Side chain by side chain: a nanobody against a Rieske protein

A tryptophan on a surface loop, next to a proline, is the landmark of this site on a Rieske (2Fe-2S) protein from Pseudomonadota. The binder was a 117-residue nanobody, and each variant was built on the best design so far, called the incumbent. All structures and binding outcomes here were computed predictions, and none was measured.

Target sequence: MKEILLADFDEIPERGRKIFSVEGVQVGIFRIDDQIYAWRNTCPHQGGPVCQGKLMRAVEERLDDQHRSLGVHFIEGSLNIICPWHGYEFDVRTGRYAGAADLHLIPQPHQVREGKIYVSIDD

Starting nanobody: QVQLQESGGGLVQPGGSLRLSCAASGSSISDKSIGWYRQAPGKQREPVAISVDEDQTVYAEPVKGRFTISRDNAQNKVYLQMNSLKPEDTAVYYCWLRDLIRNDESWGQGTQVTVSS

The two are predicted to dock like this:
């Protein structure tokens, strides 16, 4: 593995992301509550550009006892990235897929030091 | 219920250009993902270009650098500018819209693009 300086921390918008190309790999760098999360821009479903998807709170439809909709509600505290190609939805902090399948975002090893973001790429 | 109407398809020579247009009605596109898929004969429908929101646009690899999607929220339209067209771009092009809150999607009827001498 080799370590590559990718960006300054302040380049990444709060509750946002930037996409970087480094040595043939596309990575998404997310900043959430001043924490950095790094994922490969390759959806585990079929390879779509997942890190360029919509960032939003998870939603759920709530039902009454008669299975009638009480409407769509945001799940507080959640933040998901939704792949633009097939709509697969992942927790941006943990990388876990929201559905039943055992899928998760592909982690990108990284470190933040002295206001700079470094990524580790396999040789 | 969102309805999508494509226009701008046709026959064009290799190296030529076309501009596809998609008009949406029944709902605003401003909070939706909207874009283009295509289906060539004997192939599966595949993504071409998607305006995820006002900040993020994604392209399939075969069209990068040649196609440009643009969104006009005020007119409720999306466009696909197709330059440097190749025979491999021959397909039916479909406008597509996804409502991420409702978890539903809408498709247009499709417009034929044929790239041939």
């Amino acid at each position: 593995m080799k370590e590559i300086l990718l960006a300054d921390f302040d380049e990444i918008p709060e509750r946002g992301r930037k996409i970087f190309s480094v040595e043939g790999v596309q990575v998404g760098i997310f900043r959430i509550d001043d924490q950095i999360y790094a994922w490969r821009n390759t959806c585990p479903h079929q390879g779509g550009p997942v890190c360029q998807g919509k960032l939003m709170r998870a939603v759920e439809e709530r039902l009454d006892d008669q299975h009638r909709s009480l409407g769509v509600h945001f799940i507080e505290g959640s933040l998901n990235i939704i792949c633009p190609w097939h709509g697969y939805e992942f927790d941006v902090r943990t990388g876990r897929y929201a559905g039943a399948a055992d899928l998760h975002l592909i982690p990108q090893p990284h470190q933040v030091r002295e206001g700079k973001i470094y990524v580790s790429i396999d040789d | 219920q969102v309805q999508l109407q494509e226009s701008g398809g046709g026959l064009v020579q290799p190296g030529g250009s076309l501009r596809l247009s998609c008009a949406a009605s029944g709902s605003s596109i401003s909070d939706k993902s909207i874009g283009w898929y295509r289906q060539a004969p004997g192939k599966q429908r595949e993504p071409v270009a998607i305006s995820v929101d006002e900040d993020q646009t994604v392209y399939a690899e075969p069209v990068k650098g040649r196609f440009t999607i643009s969104r006009d929220n005020a007119q409720n339209k999306v466009y696909l500018q197709m330059n440097s067209l190749k025979p491999e771009d021959t397909a039916v092009y479909y406008c597509w819209l996804r409502d991420l809150i409702r978890n539903d999607e809408s498709w247009g009827q499709g417009t034929q693009v044929t790239v041939s001498s």

Numbering runs sequentially along each chain, with no antibody scheme. At the start, framework residues Tyr37 and Pro47 met the target's Trp85, CDR2 lay against its Gln52 to Lys54 stretch, and CDR3 reached nonpolar side chains on its strands. Every changed residue below belongs to the binder.

The first variant changed Ile50 to Thr in CDR2, where the isoleucine rested against the target's Trp85. Benchmarked against the incumbent, it ranked far lower for predicted binding. No reliable pose emerged. Threonine keeps the branched shape but is shorter and carries a hydroxyl, probably a poor partner for an indole ring.

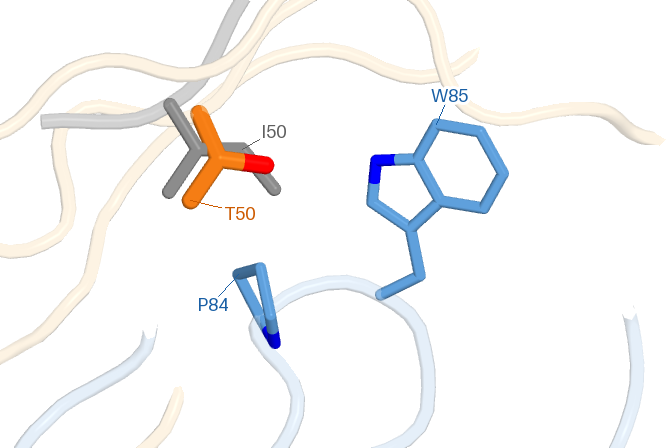
Ile50 to Thr near the target's Pro84 and Trp85, with the old side chain gray, the new one orange and target residues blue. Only one of the repeated predictions is pictured each time, with dashes for its possible hydrogen bonds; some don't hold up in repeat predictions, and the text doesn't count them.

Next came Val58 to Leu, at a CDR2 residue nestled among the target's Pro49, Gln52, Pro84 and Trp85. With leucine introduced, predicted affinity fell sharply. The complex could not be modelled with confidence. A side chain with so many neighbours may have no room for another carbon.

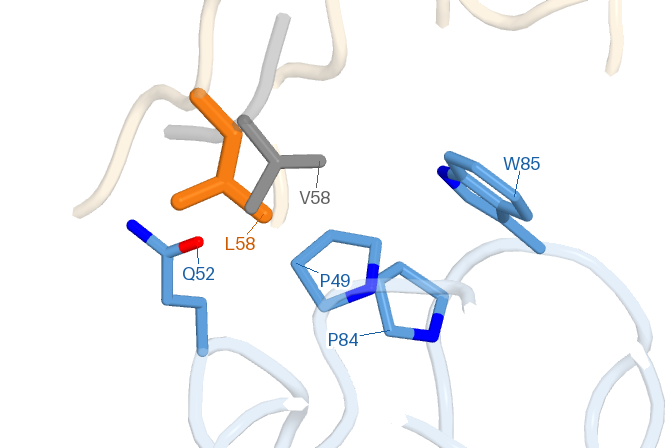
Val58 to Leu among the target's Pro49, Gln52, Pro84 and Trp85.

In CDR3, Ile101 to Met replaced a residue that only grazed the target's Met56, Val59 and Val72. Following this change, the binder was expected to bind much less tightly. Its placement became uncertain. Such light contacts hardly explain the loss, though the stiffer isoleucine may have helped shape the loop.

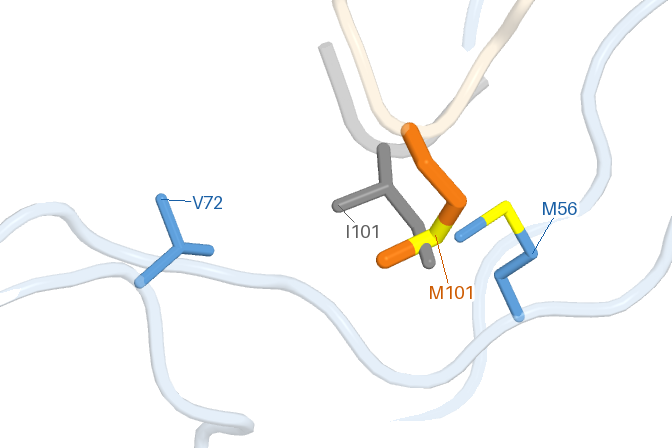
Ile101 to Met beside the target's Met56 and Val72.

Thr57 to Gln was paired with Arg102 to Ile. The old residues brushed the target's Gln52 and Val72, respectively. Once both changes were made, the modelled grip was about as tight as the incumbent's. The new residues made the same faint contacts, suggesting that these side chains were peripheral. Neither change was kept.

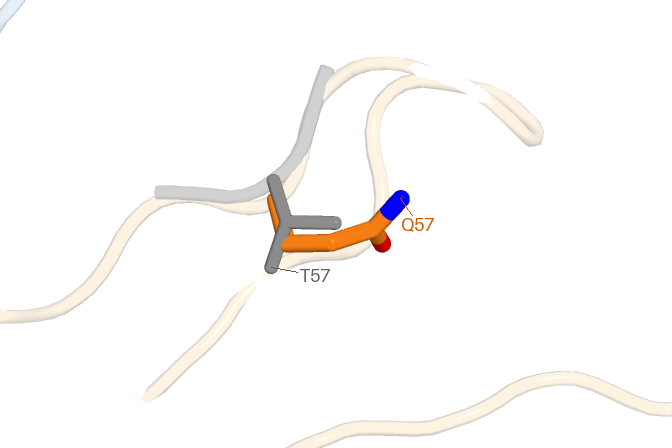
Thr57 to Gln, with no target residue close enough to be drawn.

Another variant combined Ile50 to Leu, against the target's Trp85, with Asp53 to Arg, where the aspartate formed a salt bridge to the target's Lys54. It ranked far below the incumbent for predicted binding and gave no dependable pose. Arginine would put like charges together, and leucine would move a branch point, but their effects could not be separated.

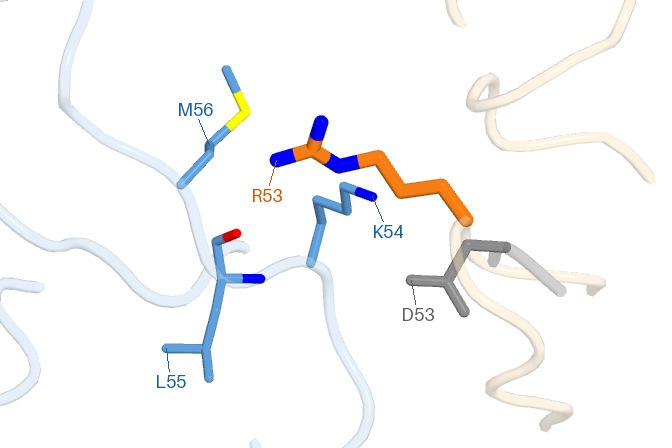
Asp53 to Arg, laid onto the earlier design's pose, near the target's Lys54, Leu55 and Met56.

Ile50 to Pro and Ile101 to Leu altered the residue against the target's Trp85 and the one skimming its Met56, Val59 and Val72. With these introduced, computed affinity dropped steeply. No convincing complex formed. Proline lacks a backbone NH and can disrupt a strand, although the leucine may also have contributed.

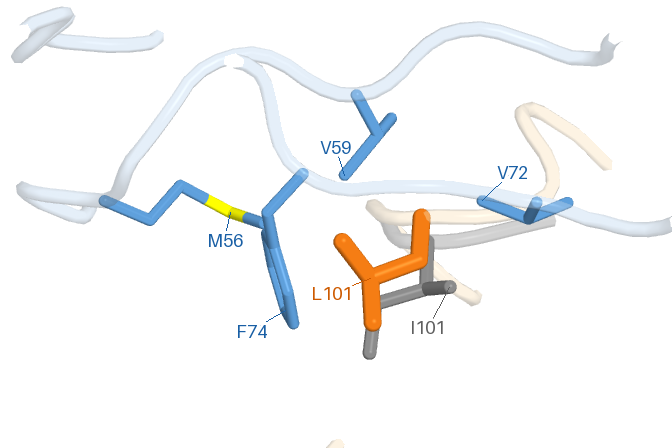
Ile101 to Leu, overlaid on the earlier design's pose, near the target's Met56, Val59, Val72 and Phe74.

Val58 to Met returned to the niche between the target's Pro49, Gln52, Pro84 and Trp85. Following this change, binding was predicted to be far weaker. The pose was again unresolved. Flexible methionine did no better than leucine, which pointed to size as the likely problem.

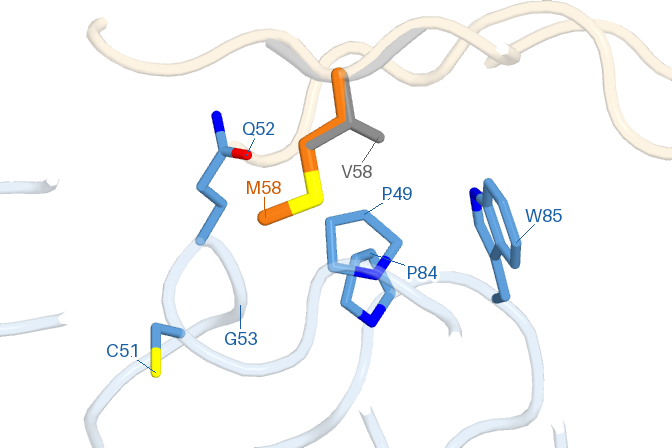
Val58 to Met, placed on the earlier design's pose, among the target's Pro49, Cys51, Gln52, Gly53, Pro84 and Trp85.

Asn103 to Arg changed a CDR3 residue with no lasting contact to the target. Once it was made, the binder was predicted to grip more tightly than the incumbent. Arginine formed a hydrogen bond to the backbone of the target's Val59 and a salt bridge to its Glu89, while the binder's Gln56 let go of the target's Gln52. The long, charged side chain apparently reached partners that asparagine could not. This variant became the incumbent.

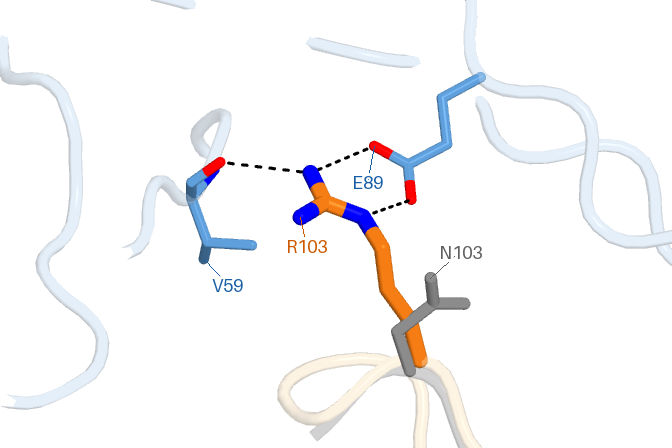
Asn103 to Arg with the target's Val59 and Glu89.

Two CDR2 changes followed, Val52 to Phe and Tyr59 to Phe. The valine lay against the target's Gly53, Lys54 and Pro84, and the tyrosine had no consistent partner. Benchmarked against the incumbent, the pair ranked lower for predicted binding. Phe52 traded the target's Lys54 for its Gln52, and Phe59 just reached its Trp85. The ring at 52 may have been too bulky, but neither change was tested alone.

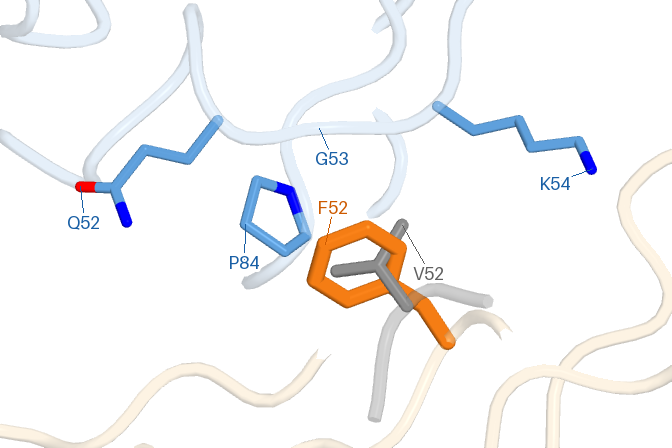
Val52 to Phe near the target's Gln52, Gly53, Lys54 and Pro84.

Arg103 to Ala shortened the side chain that bonded to the target's Val59 backbone and Glu89. With alanine introduced, modelled affinity fell. Both interactions vanished, and although the binder's Gln56 regained its hydrogen bond to the target's Gln52, that evidently did not compensate. This suggested that the earlier gain came from adding arginine rather than from removing asparagine.

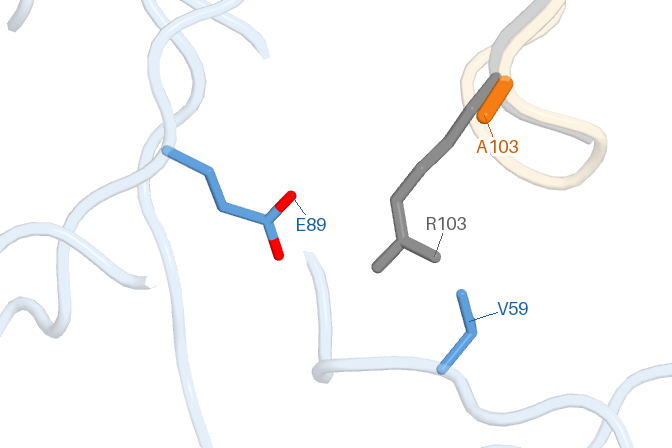
Arg103 to Ala with the target's Val59 and Glu89.

Asp53 to Trp replaced the salt-bridge partner of the target's Lys54. Following this change, the binder was expected to bind far less tightly. Tryptophan leaned on the lysine without pairing with its charge, and the binder's Ile101 lost a contact it had been making with the target's Val72. Lost charge, added bulk or both could have been responsible.

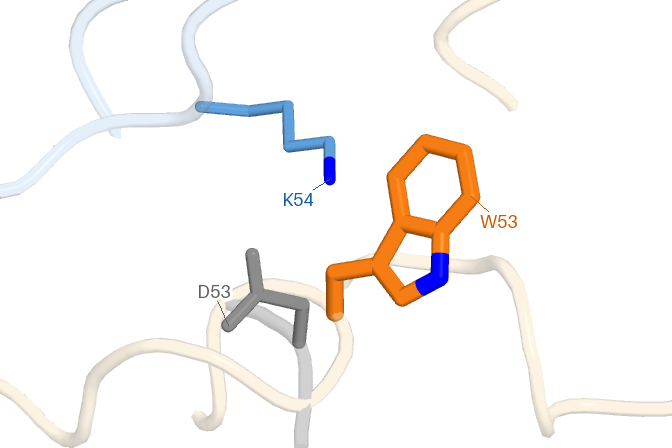
Asp53 to Trp beside the target's Lys54.

Val58 to Ile added one carbon where the incumbent met the target's Pro49, Gln52 and Pro84. Once it was made, the predicted grip was much looser. Isoleucine kept those neighbours, but the binder's Val52 lost the target's Lys54 and its Ile101 lost the target's Val72, while its Gln56 and Arg103 picked up contacts. The extra carbon seemingly nudged the whole interface. All three larger replacements for this valine had fared badly, so new contacts elsewhere were no guarantee of a better fit.

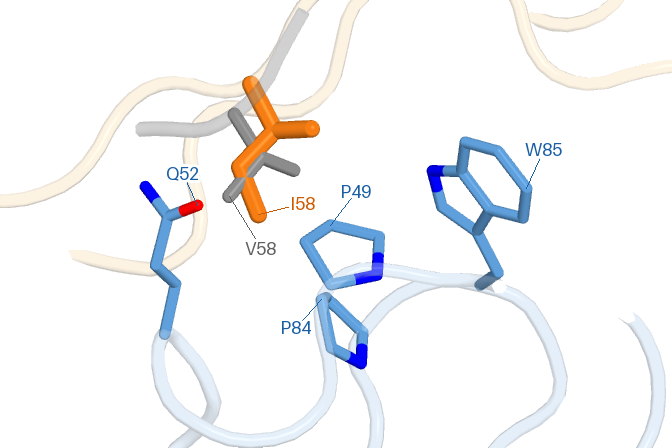
Val58 to Ile among the target's Pro49, Gln52, Pro84 and Trp85.

Trp96 to Phe shrank a CDR3 ring that made only glancing contact with the target's Pro84. The variant ranked about level with the incumbent for predicted binding. Phenylalanine had no persistent target contact, so the original touch probably mattered little. The tryptophan stayed.

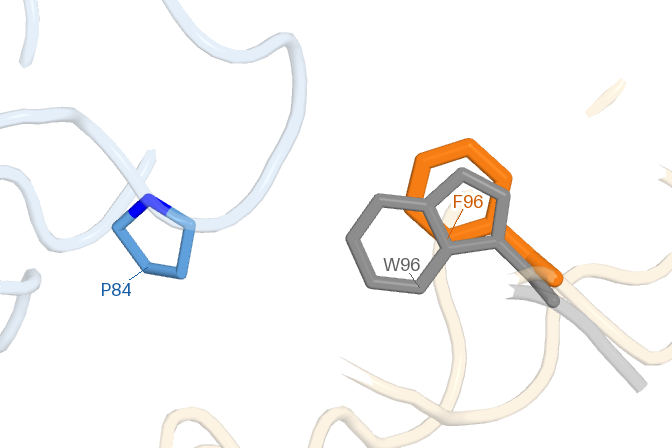
Trp96 to Phe near the target's Pro84.

Val52 to Glu came with Leu100 to Glu. The valine sat on the target's Gly53, Lys54 and Pro84, and the leucine on its Lys54 and Ile82. With both acids introduced, computed affinity plunged. No trustworthy pose remained. A nearby lysine does not ensure a welcome for carboxylates, which are costly to bury against nonpolar atoms, and either change could have paid that cost.

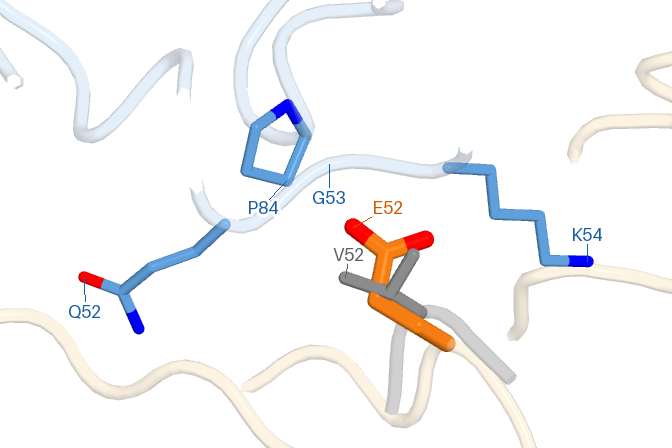
Val52 to Glu near the target's Gln52, Gly53, Lys54 and Pro84.

Leu100 to Tyr, at the same contact with the target's Lys54 and Ile82, came with Glu105 to Ile, at a residue with no regular target partner. Following these changes, the binder was predicted to bind more tightly. Tyrosine covered the target's Met56 as well as its Lys54 and Ile82, while Ile105 stayed clear. The binder's Ile101 gained the target's Phe74, and its Thr57 backbone formed a hydrogen bond to the target's Gln52. Meanwhile its Ile50 left the target's Trp85 and its Asp53 lost the salt bridge, which was thus apparently dispensable here. Broader coverage by the ring was a plausible cause, though the tyrosine was not tested alone. Both changes passed into the new incumbent.

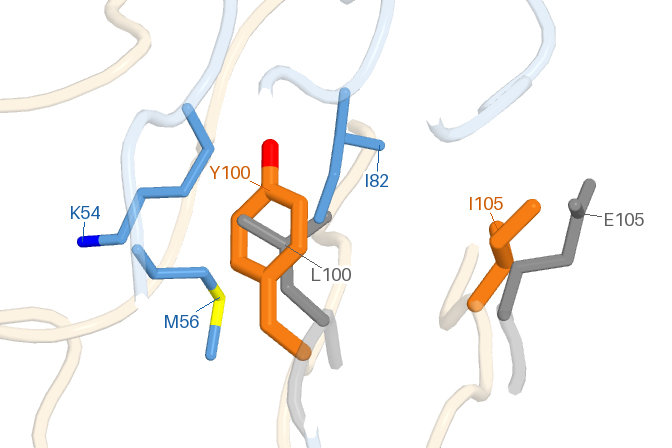
Leu100 to Tyr and Glu105 to Ile, with the target's Lys54, Met56 and Ile82.

Ile50 to Glu altered a side chain now resting on the target's Pro84. Once it was made, the modelled grip was far looser than the incumbent's. The binder could not be placed reliably. As with threonine, a polar group probably suited this nonpolar spot poorly.

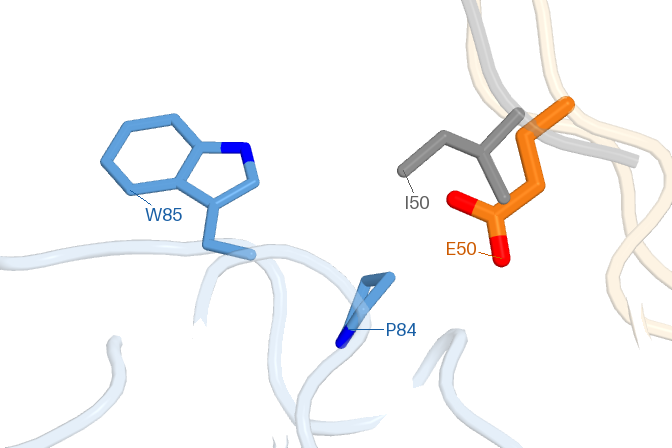
Ile50 to Glu near the target's Pro84 and Trp85.

Arg98 to Ser changed a CDR3 residue that lightly skirted the target's Pro84, Trp85, His86 and Gly87. Benchmarked against the incumbent, it ranked far lower for predicted binding. Serine made no stable contact, the binder's Ile50 moved from the target's Pro84 to its Trp85, and the binder's Val58 also met that tryptophan. These shifts did not readily explain so large a loss; the arginine may have supported CDR3 or complemented the loop's backbone.

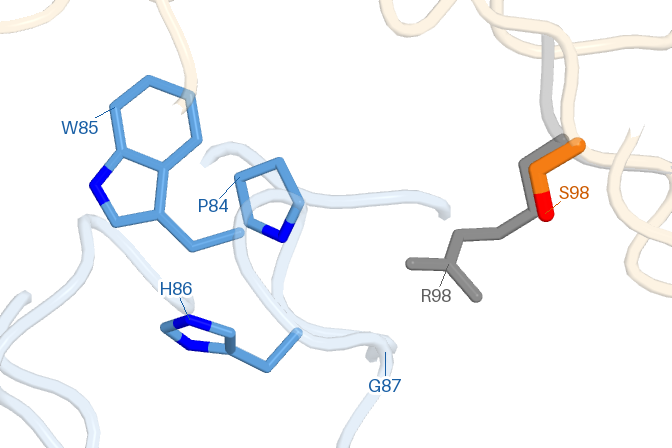
Arg98 to Ser along the target's Pro84, Trp85, His86 and Gly87.

Ile50 to Val and Val52 to Ala trimmed the residues touching the target's Pro84 and its Gly53 and Lys54, respectively. With both introduced, predicted affinity fell. Val50 met the target's Trp85 instead, and Ala52 kept only its Gly53. The binder's Asp31 backbone formed a hydrogen bond to the target's Lys54, and its Asp53 touched that lysine and made a salt bridge to the target's Arg17. These additions seemingly failed to offset thinner nonpolar packing at one or both positions.

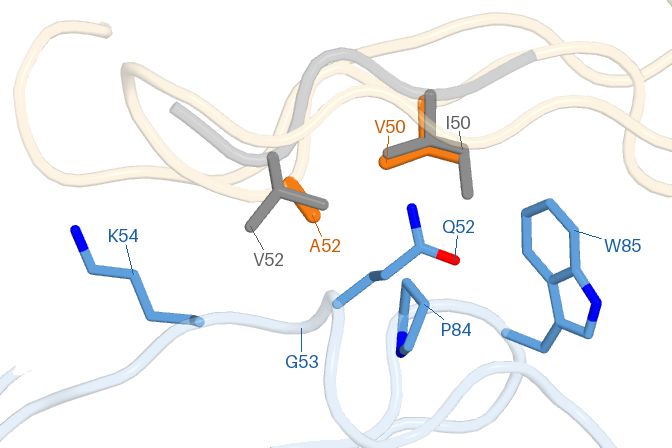
Val52 to Ala and Ile50 to Val, with the target's Gln52, Gly53, Lys54, Pro84 and Trp85.

Tyr100 to Leu and Arg103 to Asn restored two starting residues. The tyrosine covered the target's Lys54, Met56 and Ile82, and the arginine bonded to its Val59 backbone. Following the reversal, the binder was expected to bind far less tightly. The Met56 contact and Val59 bond disappeared, as did the binder's Gln56 and Thr57 contacts, although several starting contacts returned. Ile105 remained, so it evidently could not sustain the predicted gain by itself.

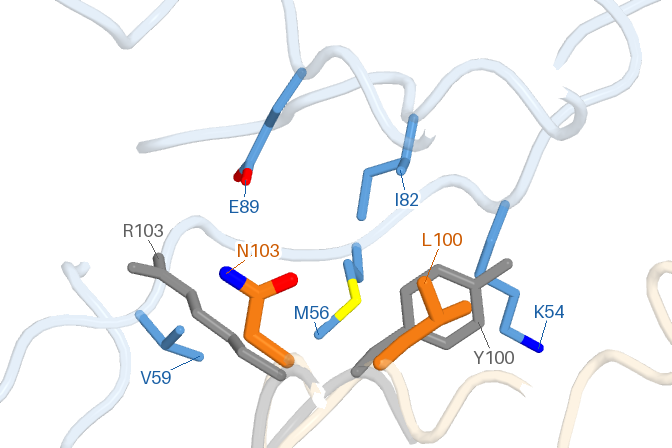
Tyr100 to Leu and Arg103 to Asn, with the target's Lys54, Met56, Val59, Ile82 and Glu89.

The best design overall carried Leu100 to Tyr, Asn103 to Arg and Glu105 to Ile. It ranked far above the start for predicted binding, with a confidently modelled interface.

Final nanobody: QVQLQESGGGLVQPGGSLRLSCAASGSSISDKSIGWYRQAPGKQREPVAISVDEDQTVYAEPVKGRFTISRDNAQNKVYLQMNSLKPEDTAVYYCWLRDYIRRDISWGQGTQVTVSS

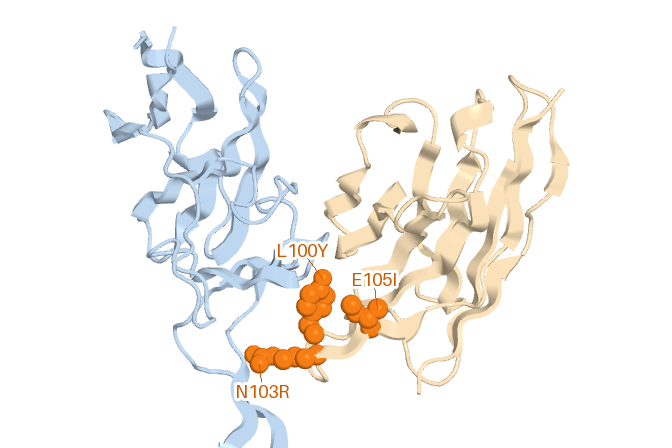
The whole final complex, with the target pale blue, the binder pale orange and side chains that differ from the start as orange spheres.

Against this target, the predictions favored a closely fitted nonpolar CDR2: isoleucine at 50 by the target's Pro84, valine at 52 on its Gly53 and Lys54, and nothing larger than valine at 58 among its Pro49, Gln52 and Pro84. The binder's Tyr37 and Pro47, never varied, held the target's Trp85 by a hydrogen bond to its backbone and by packing.

In CDR3, they favored tyrosine at 100 across the target's Lys54, Met56 and Ile82, isoleucine at 101 against its Val72 and Phe74, and arginine at 103 reaching its Val59 backbone, though the Glu89 salt bridge did not persist. Arg98 was worth keeping despite its faint contacts, whereas binder positions 57, 96 and 102 tolerated the changes tried. The predictions argued against polar groups at 50, a pair of acids at 52 and 100, and large replacements for Asp53.